User: What surface of the target, the protein with UniProt accession O43061, is a binder covering here? I am starting from an 81-residue helical minibinder.

Target sequence: YNHSPEIQRSVYTLTGLAPSSKMAFVTMLTVRAANGENEVENTQQDWYYNSTRLLVHRLVKFKPTKSKYPVVVLAMKGIDQWKLDQLQEDGAIVKVVDPLYAHEVVDDVNDIALLDSRWSMMFTKLRVFEMYEYDRICFLDSDILPIKKMDKVFDVHQLSYSKDSVLFPPTLFYKPRRSIFWRRFTEEFAAYGLTRDDLYPYVFAAVSDPGMWHETPPPFKDYFNAGLFVFKPLKAHYKRLMALARFPKLYDNANMMEQSLLNFAYNSAGAFPWESLDWTFNGLWARKNDLPYLKAVHGKHWQPEGSLGYDEDTSKLWWDAFQEMQTYHDQQRNADLY

Starting binder: STEEVRKLIDEARLLLYMAEWLIRRGDFERALEYLQRALDLIREALELARQLGDEDLIQRAEQLIREAEDLLRKAEELKRS

The two are predicted to dock like this:
């Protein structure tokens, strides 16, 4: 028994941050539609907007968790202007983006239920990969609540191939077995003329998705949650993601949509493997035993206690945080009057 | 594989939880939709667990079927009220 498999695999060269790095936290606020019109809640009960405000508050104002980096909210076109104005007053940089509809992305719309509004706009998160003004972005779903400092999430590596690698040439792709869509993808992508220097080095890091049931710490799974990821925006990688997105039969798994796309694109067996972040940055299905370690909890905790399998203690933690934010704003309003 | 069965069970448990929340809010039609989806997943999990001969997963799936059927009966009774 020797080390031949380890010798046969070239390891990526890991590098640190560039000295002049420009970092940002980015979240997205979307309009959800059902059958073309999505009325989840009235404006006073729009919990996605409320959770976005709480995320901004925790990264901008709340001393125990605030960041030294800017927070950007990508707001989908159609969000009420007063919500955008409020997020800007809260301290976010607000940028309006056009939705990215599945029928604009997918090559054969008959391959998925693209008339379902849930699918029609799920690719809009890919707009974050076009924010080339930043050297490194931490994307966060709006239902993530920081409970400790988050800035170390940016302590991730650049990845590149060694020129002396004996790995079979990376095909630039994870190659699924016997897929006609894979053949079409490779033909289409080759027409982009991208080179190895366009694609390497890169950054992509995320937290393993353990599912609802987990130990503390959760076991590692080679499948990441797309609710939090750290990356360097690169034009070549955006082009690659858009080319892959055309063929949902390559990556769609159990209706996980953009998460399936990203897991396919950055599969650990492919040309651009993902880096595993410490689990404490994205506390999925958090339980009482997780809380002392977590830097953030992830979930729709504004729903009734015990809803969606959330632990009672994590739900209370979220509501306490929401009340603290409202108290902060009431105190600021009173101070402004005087 | 047992991983596939666990994944189906985990998804079904989430759907059952969401259905219970919808029942408490009086949205019985959406609750029934989630319950049906959950039952479909659990039945698939049970079939796979039986093919694998995994007694623990079989018992978990059978437990979830009973829970889903109880919620379904509760939802239908409350809908008629």
């Amino acid at each position: 028994y020797n080390h031949s498999p380890e010798i046969q695999r070239s390891v990526y060269t890991l590098t640190g941050l560039a000295p002049s790095s420009k970092m940002a936290f980015v979240t997205m606020l979307t309009v959800r539609a059902a059958n073309g019109e999505n009325e989840v809640e009235n404006t006073q009960q729009d919990w996605y907007y409320n959770s976005t405000r709480l995320l901004v508050h925790r990264l901008v104002k709340f001393k125990p968790t605030k960041s030294k980096y800017p927070v950007v909210v990508l707001a989908m076109k159609g969000i009420d202007q007063w919500k955008l104005d409020q997020l800007q007053e809260d301290g976010a940089i607000v940028k309006v983006v056009d939705p990215l509809y599945a029928h604009e992305v997918v090559d054969d719309v008959n391959d998925i239920a693209l008339l379902d509004s849930r699918w029609s706009m799920m690719f809009t998160k890919l707009r974050v990969f076009e924010m080339y003004e930043y050297d490194r972005i931490c994307f966060l779903d709006s239902d993530i609540l920081p409970i400790k400092k988050m800035d170390k999430v940016f302590d991730v590596h650049q990845l590149s191939y060694s020129k002396d690698s004996v790995l079979f040439p990376p095909t630039l792709f994870y190659k699924p077995r016997r897929s006609i869509f894979w053949r079409r993808f490779t033909e289409e992508f080759a027409a982009y003329g991208l080179t190895r220097d366009d694609l390497y080095p890169y950054v992509f890091a995320a937290v393993s998705d353990p599912g609802m049931w987990h130990e503390t710490p959760p076991p590692f799974k080679d499948y990441f949650n797309a609710g939090l990821f750290v990356f360097k925006p690169l034009k070549a990688h955006y082009k690659r993601l858009m080319a892959l997105a055309r063929f949902p039969k390559l990556y769609d798994n159990a209706n996980m949509m953009e998460q399936s796309l990203l897991n396919f694109a950055y599969n650990s067996a492919g040309a651009f493997p993902w880096e595993s972040l410490d689990w404490t940055f994205n506390g999925l299905w958090a339980r009482k035993n997780d809380l002392p370690y977590l830097k953030a909890v992830h979930g729709k905790h504004w729903q009734p206690e015990g809803s969606l399998g959330y632990d009672e203690d994590t739900s209370k933690l979220w509501w306490d945080a929401f009340q603290e934010m409202q108290t902060y704003h009431d105190q600021q309003r009173n101070a402004d009057l005087y | 594989s047992t991983e596939e069965v666990r994944k189906l069970i985990d998804e079904a448990r989430l759907l059952l939880y969401m259905a219970e929340w919808l029942i408490r809010r009086g949205d019985f039609e959406r609750a029934l939709e989630y319950l049906q989806r959950a039952l479909d997943l659990i039945r698939e999990a049970l079939e796979l667990a039986r093919q694998l001969g995994d007694e623990d997963l079989i018992q978990r799936a059978e437990q979830l079927i009973r829970e889903a059927e109880d919620l379904l009966r509760k939802a239908e009774e409350l809908k008629r009220s």

Reply: The surface is mostly helical. One stretch of the target presents aromatic W319 and F322 among polar and charged residues, including E312, K316, Q323, Q326 and D330. The rest includes W47, N50, W82 and Q86, with Q45 on a loop. All structures and binding effects described here come from computed predictions, not from measurements.

User: What happens with M18L and R24Y, both in the binder's first helix?

Reply: This variant ranks just as poorly as the start. It trades a flexible methionine for a branched leucine and a positive charge for an aromatic ring, but neither design can be placed reliably on the target. The start remains the reference, meaning the best design so far, on which each new variant is built.

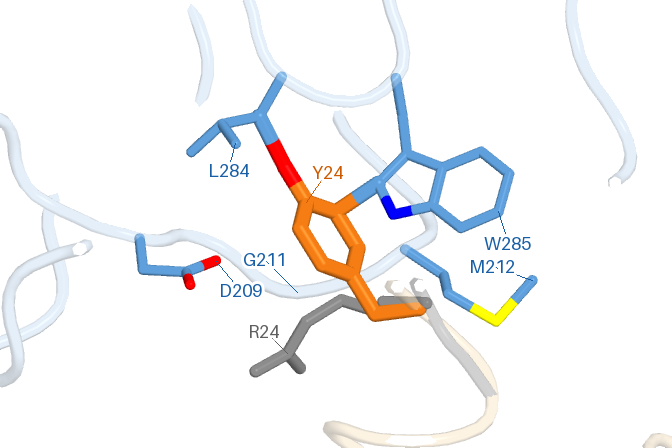
Binder edit R24Y, with the old binder overlaid on the new pose, the old side chain in gray, the new one in orange, and target residues including M212, L284 and W285 in blue. Only one of the repeated predictions is pictured each time, with dashes for its possible hydrogen bonds; the text follows the consensus of the predictions, so the two can differ.

User: And K7I with M18I, in the same helix?

Reply: The ranking is no better. With isoleucine at both positions, the binder still has no dependable position on the target, so there are no contacts to interpret. Neither edit is kept.

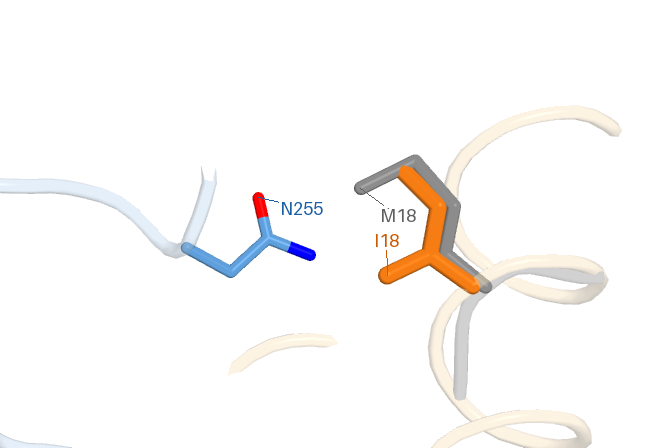
Binder edit M18I near target N255, with the old binder overlaid on the new pose.

User: What about M18L paired with R24E?

Reply: It ranks level with the start. Reversing the charge at binder position 24 leaves the placement as uncertain as tyrosine does, and the reference stays the same.

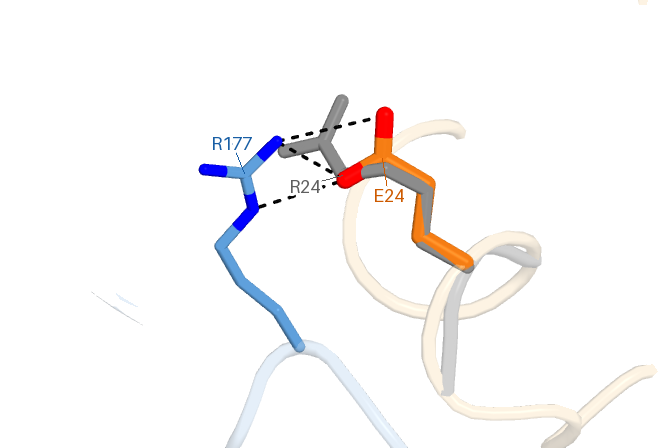
Binder edit R24E near target R177, with the old binder overlaid on the new pose.

User: How does M18L fare alongside Y34W, in the second helix?

Reply: This pair ranks far higher and becomes the reference. The binder now takes a defined position, with its L18 resting against target W319, F322 and Q323, and its W34 against target Q326. Leucine offers a nonpolar surface suited to those aromatic rings, while tryptophan has a broader face than tyrosine to lay against a glutamine.

M18L does not help when paired with either R24 edit, which suggests that W34 matters. Y34W is not tested alone, though, so the gain belongs to the pair.

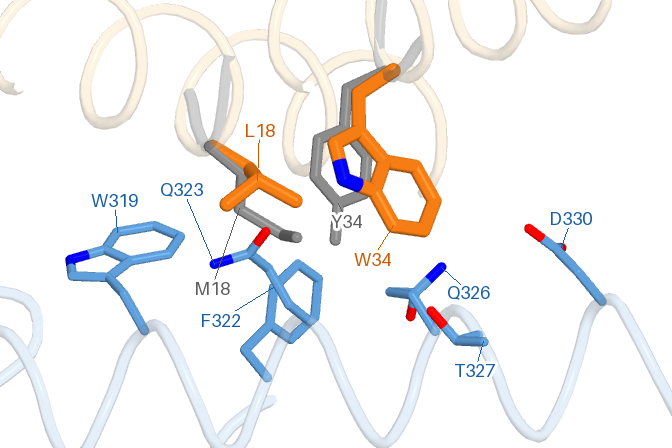
Binder edits M18L and Y34W with target W319, F322, Q323 and Q326, the old binder overlaid on the new pose.

User: What comes of Y17W and E20A in the first helix, plus E33R in the second?

Reply: They are predicted to diminish binding sharply. In the reference, binder Y17 lies against target Q45, W47 and W319, whereas binder E20 and E33 make no consistent contact. The variant has no reliable placement and is dropped. Tryptophan may be too bulky for the space tyrosine fills, but the other edits also shift the binder's charge, so the cause is unresolved.

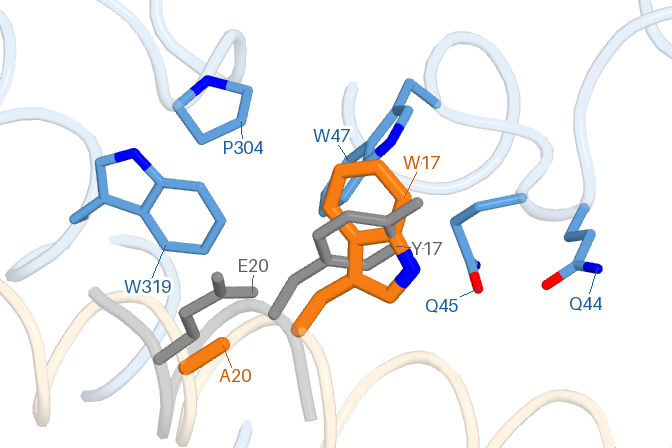
Binder edits Y17W and E20A with target Q44, Q45, W47, P304 and W319.

User: Suppose E20R is combined with W34Y.

Reply: That variant ranks far lower, and the reference stands. Restoring tyrosine removes the tryptophan that leans on target Q326, and the binder's position becomes uncertain again. Since binder E20 has no regular partner on the target, losing the larger ring is the likelier explanation, although the charge reversal could contribute.

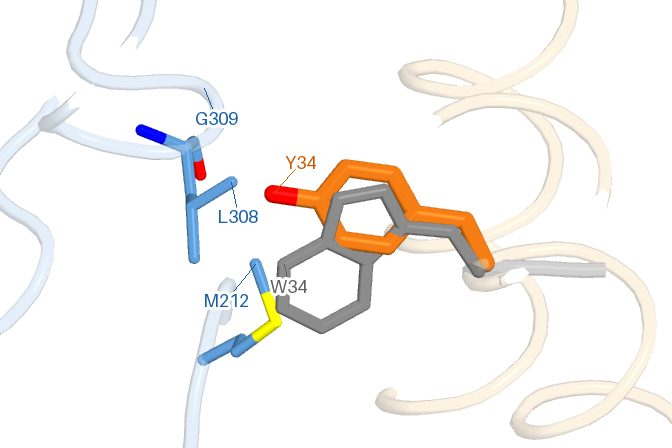
Binder edit W34Y with target M212, L308 and G309, the old binder overlaid on the new pose.

User: What do E3V, R13N, L14H and R25N do, all along the first helix?

Reply: Together they are predicted to diminish binding greatly, so none is kept. In the reference, binder L14 nestles among target Q45, W47, N50 and F322, and binder E3 lies against target W82. Binder R13 only grazes target Q44 and Q45, as binder R25 does target E312. After the edits, no clear binding arrangement remains. Placing a polar histidine in leucine's partly aromatic surroundings is a plausible cause, but it cannot be separated from the other changes.

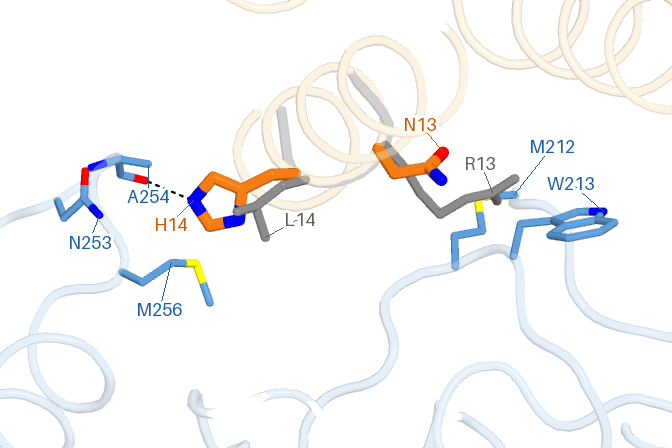
Binder edits L14H and R13N with target M212, W213, N253 and M256, the old binder overlaid on the new pose.

User: And W21F in the first helix, together with W34Y?

Reply: This ranks far below the reference and is set aside. Binder W21 ordinarily hydrogen-bonds to target S315 and sits against K316 and W319. Phenylalanine is smaller and has no ring NH to donate, while W34Y shrinks the ring facing target Q326. The variant cannot be placed with confidence. Both variants containing W34Y fare badly, so the effect of W21F itself is unknown.

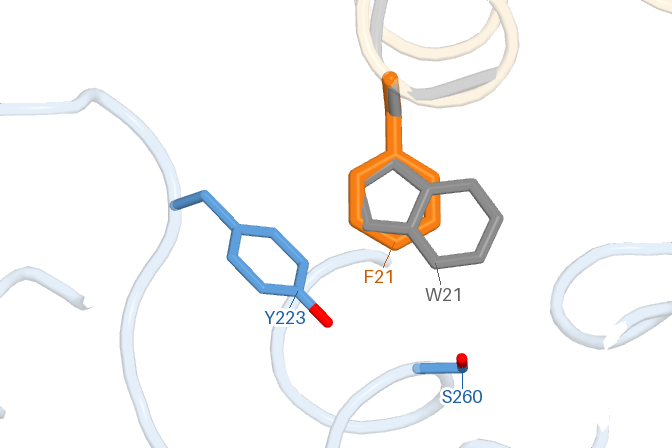
Binder edit W21F with target Y223 and S260, the old binder overlaid on the new pose.

User: How about D10S, R13Q and E20A in the first helix, E33R in the second and R60Q in the third?

Reply: The set is predicted to boost binding, and all five edits enter the reference. Binder S10 keeps the contact that aspartate has with target W82 and adds a backbone hydrogen bond to target Q45. A small, neutral residue may let the helix settle closer to that loop.

Binder Q13 brushes target Q44 and Q45 much as arginine does, and binder positions 20, 33 and 60 have no lasting contact before or after. The hydrogen bond from binder W21 to target S315 is lost. D10S thus offers the most visible explanation, without being isolated. Because E20A and E33R are tolerated here, Y17W looks more responsible for the earlier drop.

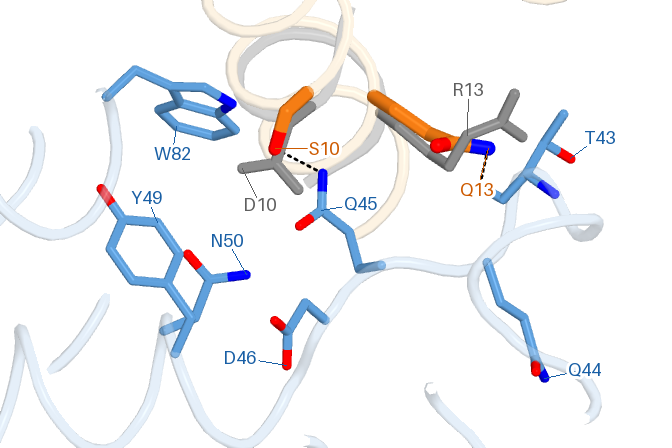
Binder edits D10S and R13Q with target residues including Q44, Q45, N50 and W82.

User: What is the effect of Y17V with L18W?

Reply: The variant ranks much lower and is discarded. In the reference, binder Y17 meets target W47, and binder L18 fits against target W319, F322 and Q323. With the edits, the binder has no well-defined position. Valine may leave a gap where the ring sits, and tryptophan may crowd a space that suits leucine. Either would suggest that shape matters here as well as hydrophobicity.

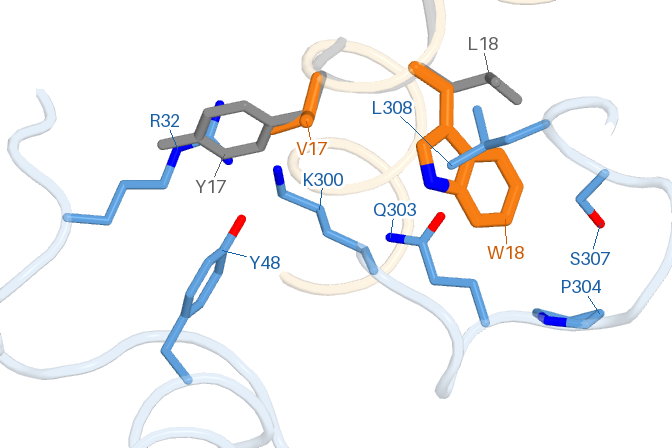
Binder edits L18W and Y17V with target residues including Y48, K300, P304 and L308, the old binder overlaid on the new pose.

User: And two serines, Q13S and Q60S?

Reply: These rank higher, and both carry forward. Where binder Q13 only skims target Q44 and Q45, S13 forms a hydrogen bond to Q45. Its short side chain may hold a hydroxyl at a suitable distance, with less flexibility to lose. Elsewhere, binder L14 gains contact with target W319, and binder R30 hydrogen-bonds to target Q323. Binder position 60 still has no steady partner, so I infer that position 13 is the likelier contributor.

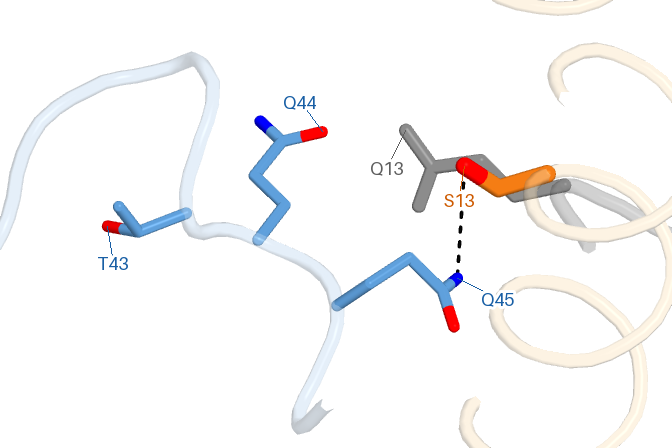
Binder edit Q13S with target T43, Q44 and Q45.

User: What follows from E11R and W21E, both in the first helix?

Reply: The pair is predicted to diminish binding substantially, leaving the reference unchanged. Binder E11 has only a glancing contact with target Q86, but binder W21 covers target K316 and W319. Glutamate could in principle pair with the lysine, yet it cannot replace a broad aromatic surface. That loss may explain why the variant's placement is unreliable, though E11R may share the blame.

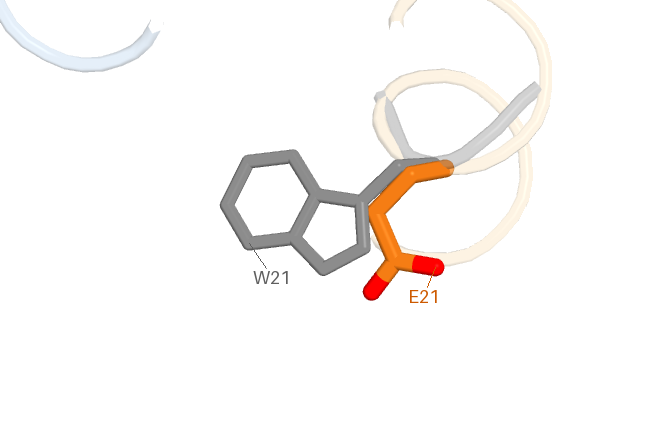
Binder edit W21E, with the old binder overlaid on the new pose and no target residue near enough to draw.

User: How do E3V, R25D and W34H compare with the reference?

Reply: They rank far lower and are not retained. In the current reference, binder E3 rests on target W82, and binder R25 forms a salt bridge with target E312 while lying against K316. Binder W34 contacts target Q323 and Q326 and hydrogen-bonds to Q323.

The variant has no trustworthy arrangement on the target. Aspartate could repel target E312, histidine offers less surface than tryptophan, and valine is shorter and less favorable in a helix than glutamate. Any of these could contribute.

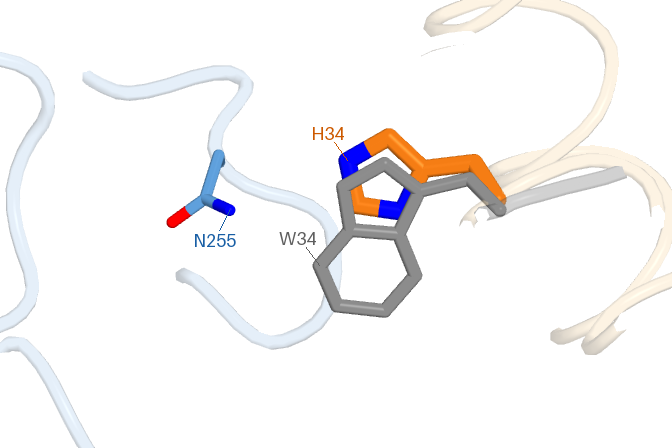
Binder edit W34H near target N255, with the old binder overlaid on the new pose.

User: What about S13Q, with S60Q and E77R in the third helix?

Reply: This variant ranks lower, so the reference holds. Binder Q13 gives up the serine's hydrogen bond to target Q45 for a faint touch on Q44 and Q45, and binder L14 loses its contact with target W319. Binder positions 60 and 77 have no consistent target contact in either design. This mirrors the earlier gain and supports serine at position 13, though again without isolating it.

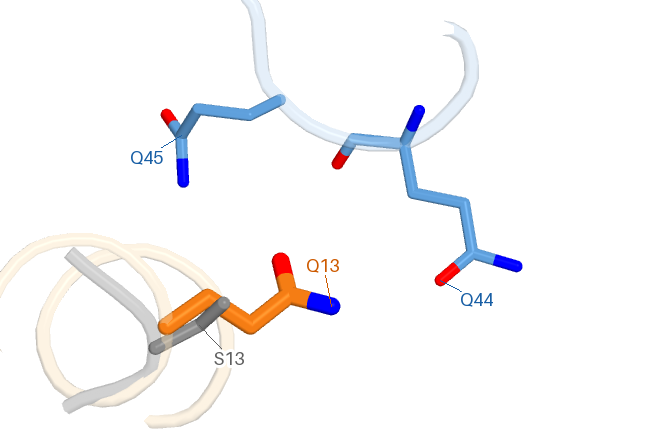
Binder edit S13Q with target Q44 and Q45.

User: Which design is best overall?

Reply: The one carrying D10S, R13S, M18L, E20A, E33R, Y34W and R60S relative to the start. It ranks far higher than the starting binder, and its interface is predicted with confidence.

Final binder: STEEVRKLISEASLLLYLAAWLIRRGDFERALRWLQRALDLIREALELARQLGDEDLIQSAEQLIREAEDLLRKAEELKRS

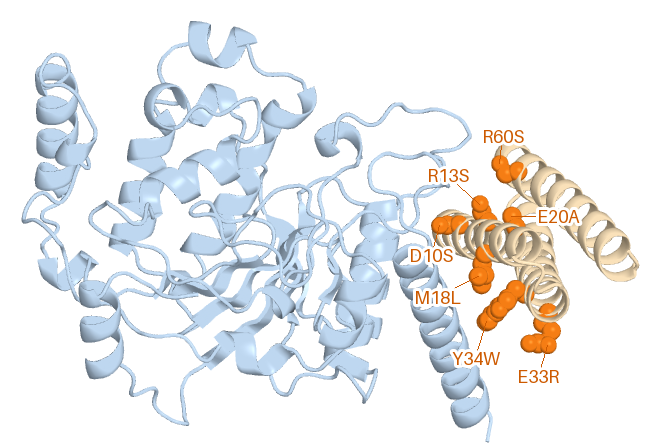
The whole final complex, with the target in pale blue, the binder in pale orange and the side chains that differ from the start as orange spheres.

User: What does this target want from a binder?

Reply: The predictions favor a nonpolar face on the binder's first helix, with leucines at 14, 15 and 18, tyrosine at 17 and tryptophan at 21 together covering target W47, W319 and F322. Beside target Q45, they favor small polar residues, namely serines at binder positions 10 and 13. On the second helix, they favor tryptophan at 34, against target Q323 and Q326.

Long polar side chains complete the modelled interface, though their individual value is untested. Binder E3 and K7 lie on target W82, with K7 also hydrogen-bonding to target Q86, and binder R30 hydrogen-bonds to target Q323. Binder R25 and R37 form salt bridges with target E312 and D330 respectively, although R37 also sits near the like charge of target R333. Binder positions 20, 33 and 60 make no steady contact and appear more permissive.

The predictions disfavor variants that resize binder positions 17 and 18, put polar residues at 14 or 21, shrink the ring at 34, or place an acid at 25. Each of those warnings comes from combined edits, so the best-supported approach is to preserve the fitted nonpolar face and refine the polar contacts around it.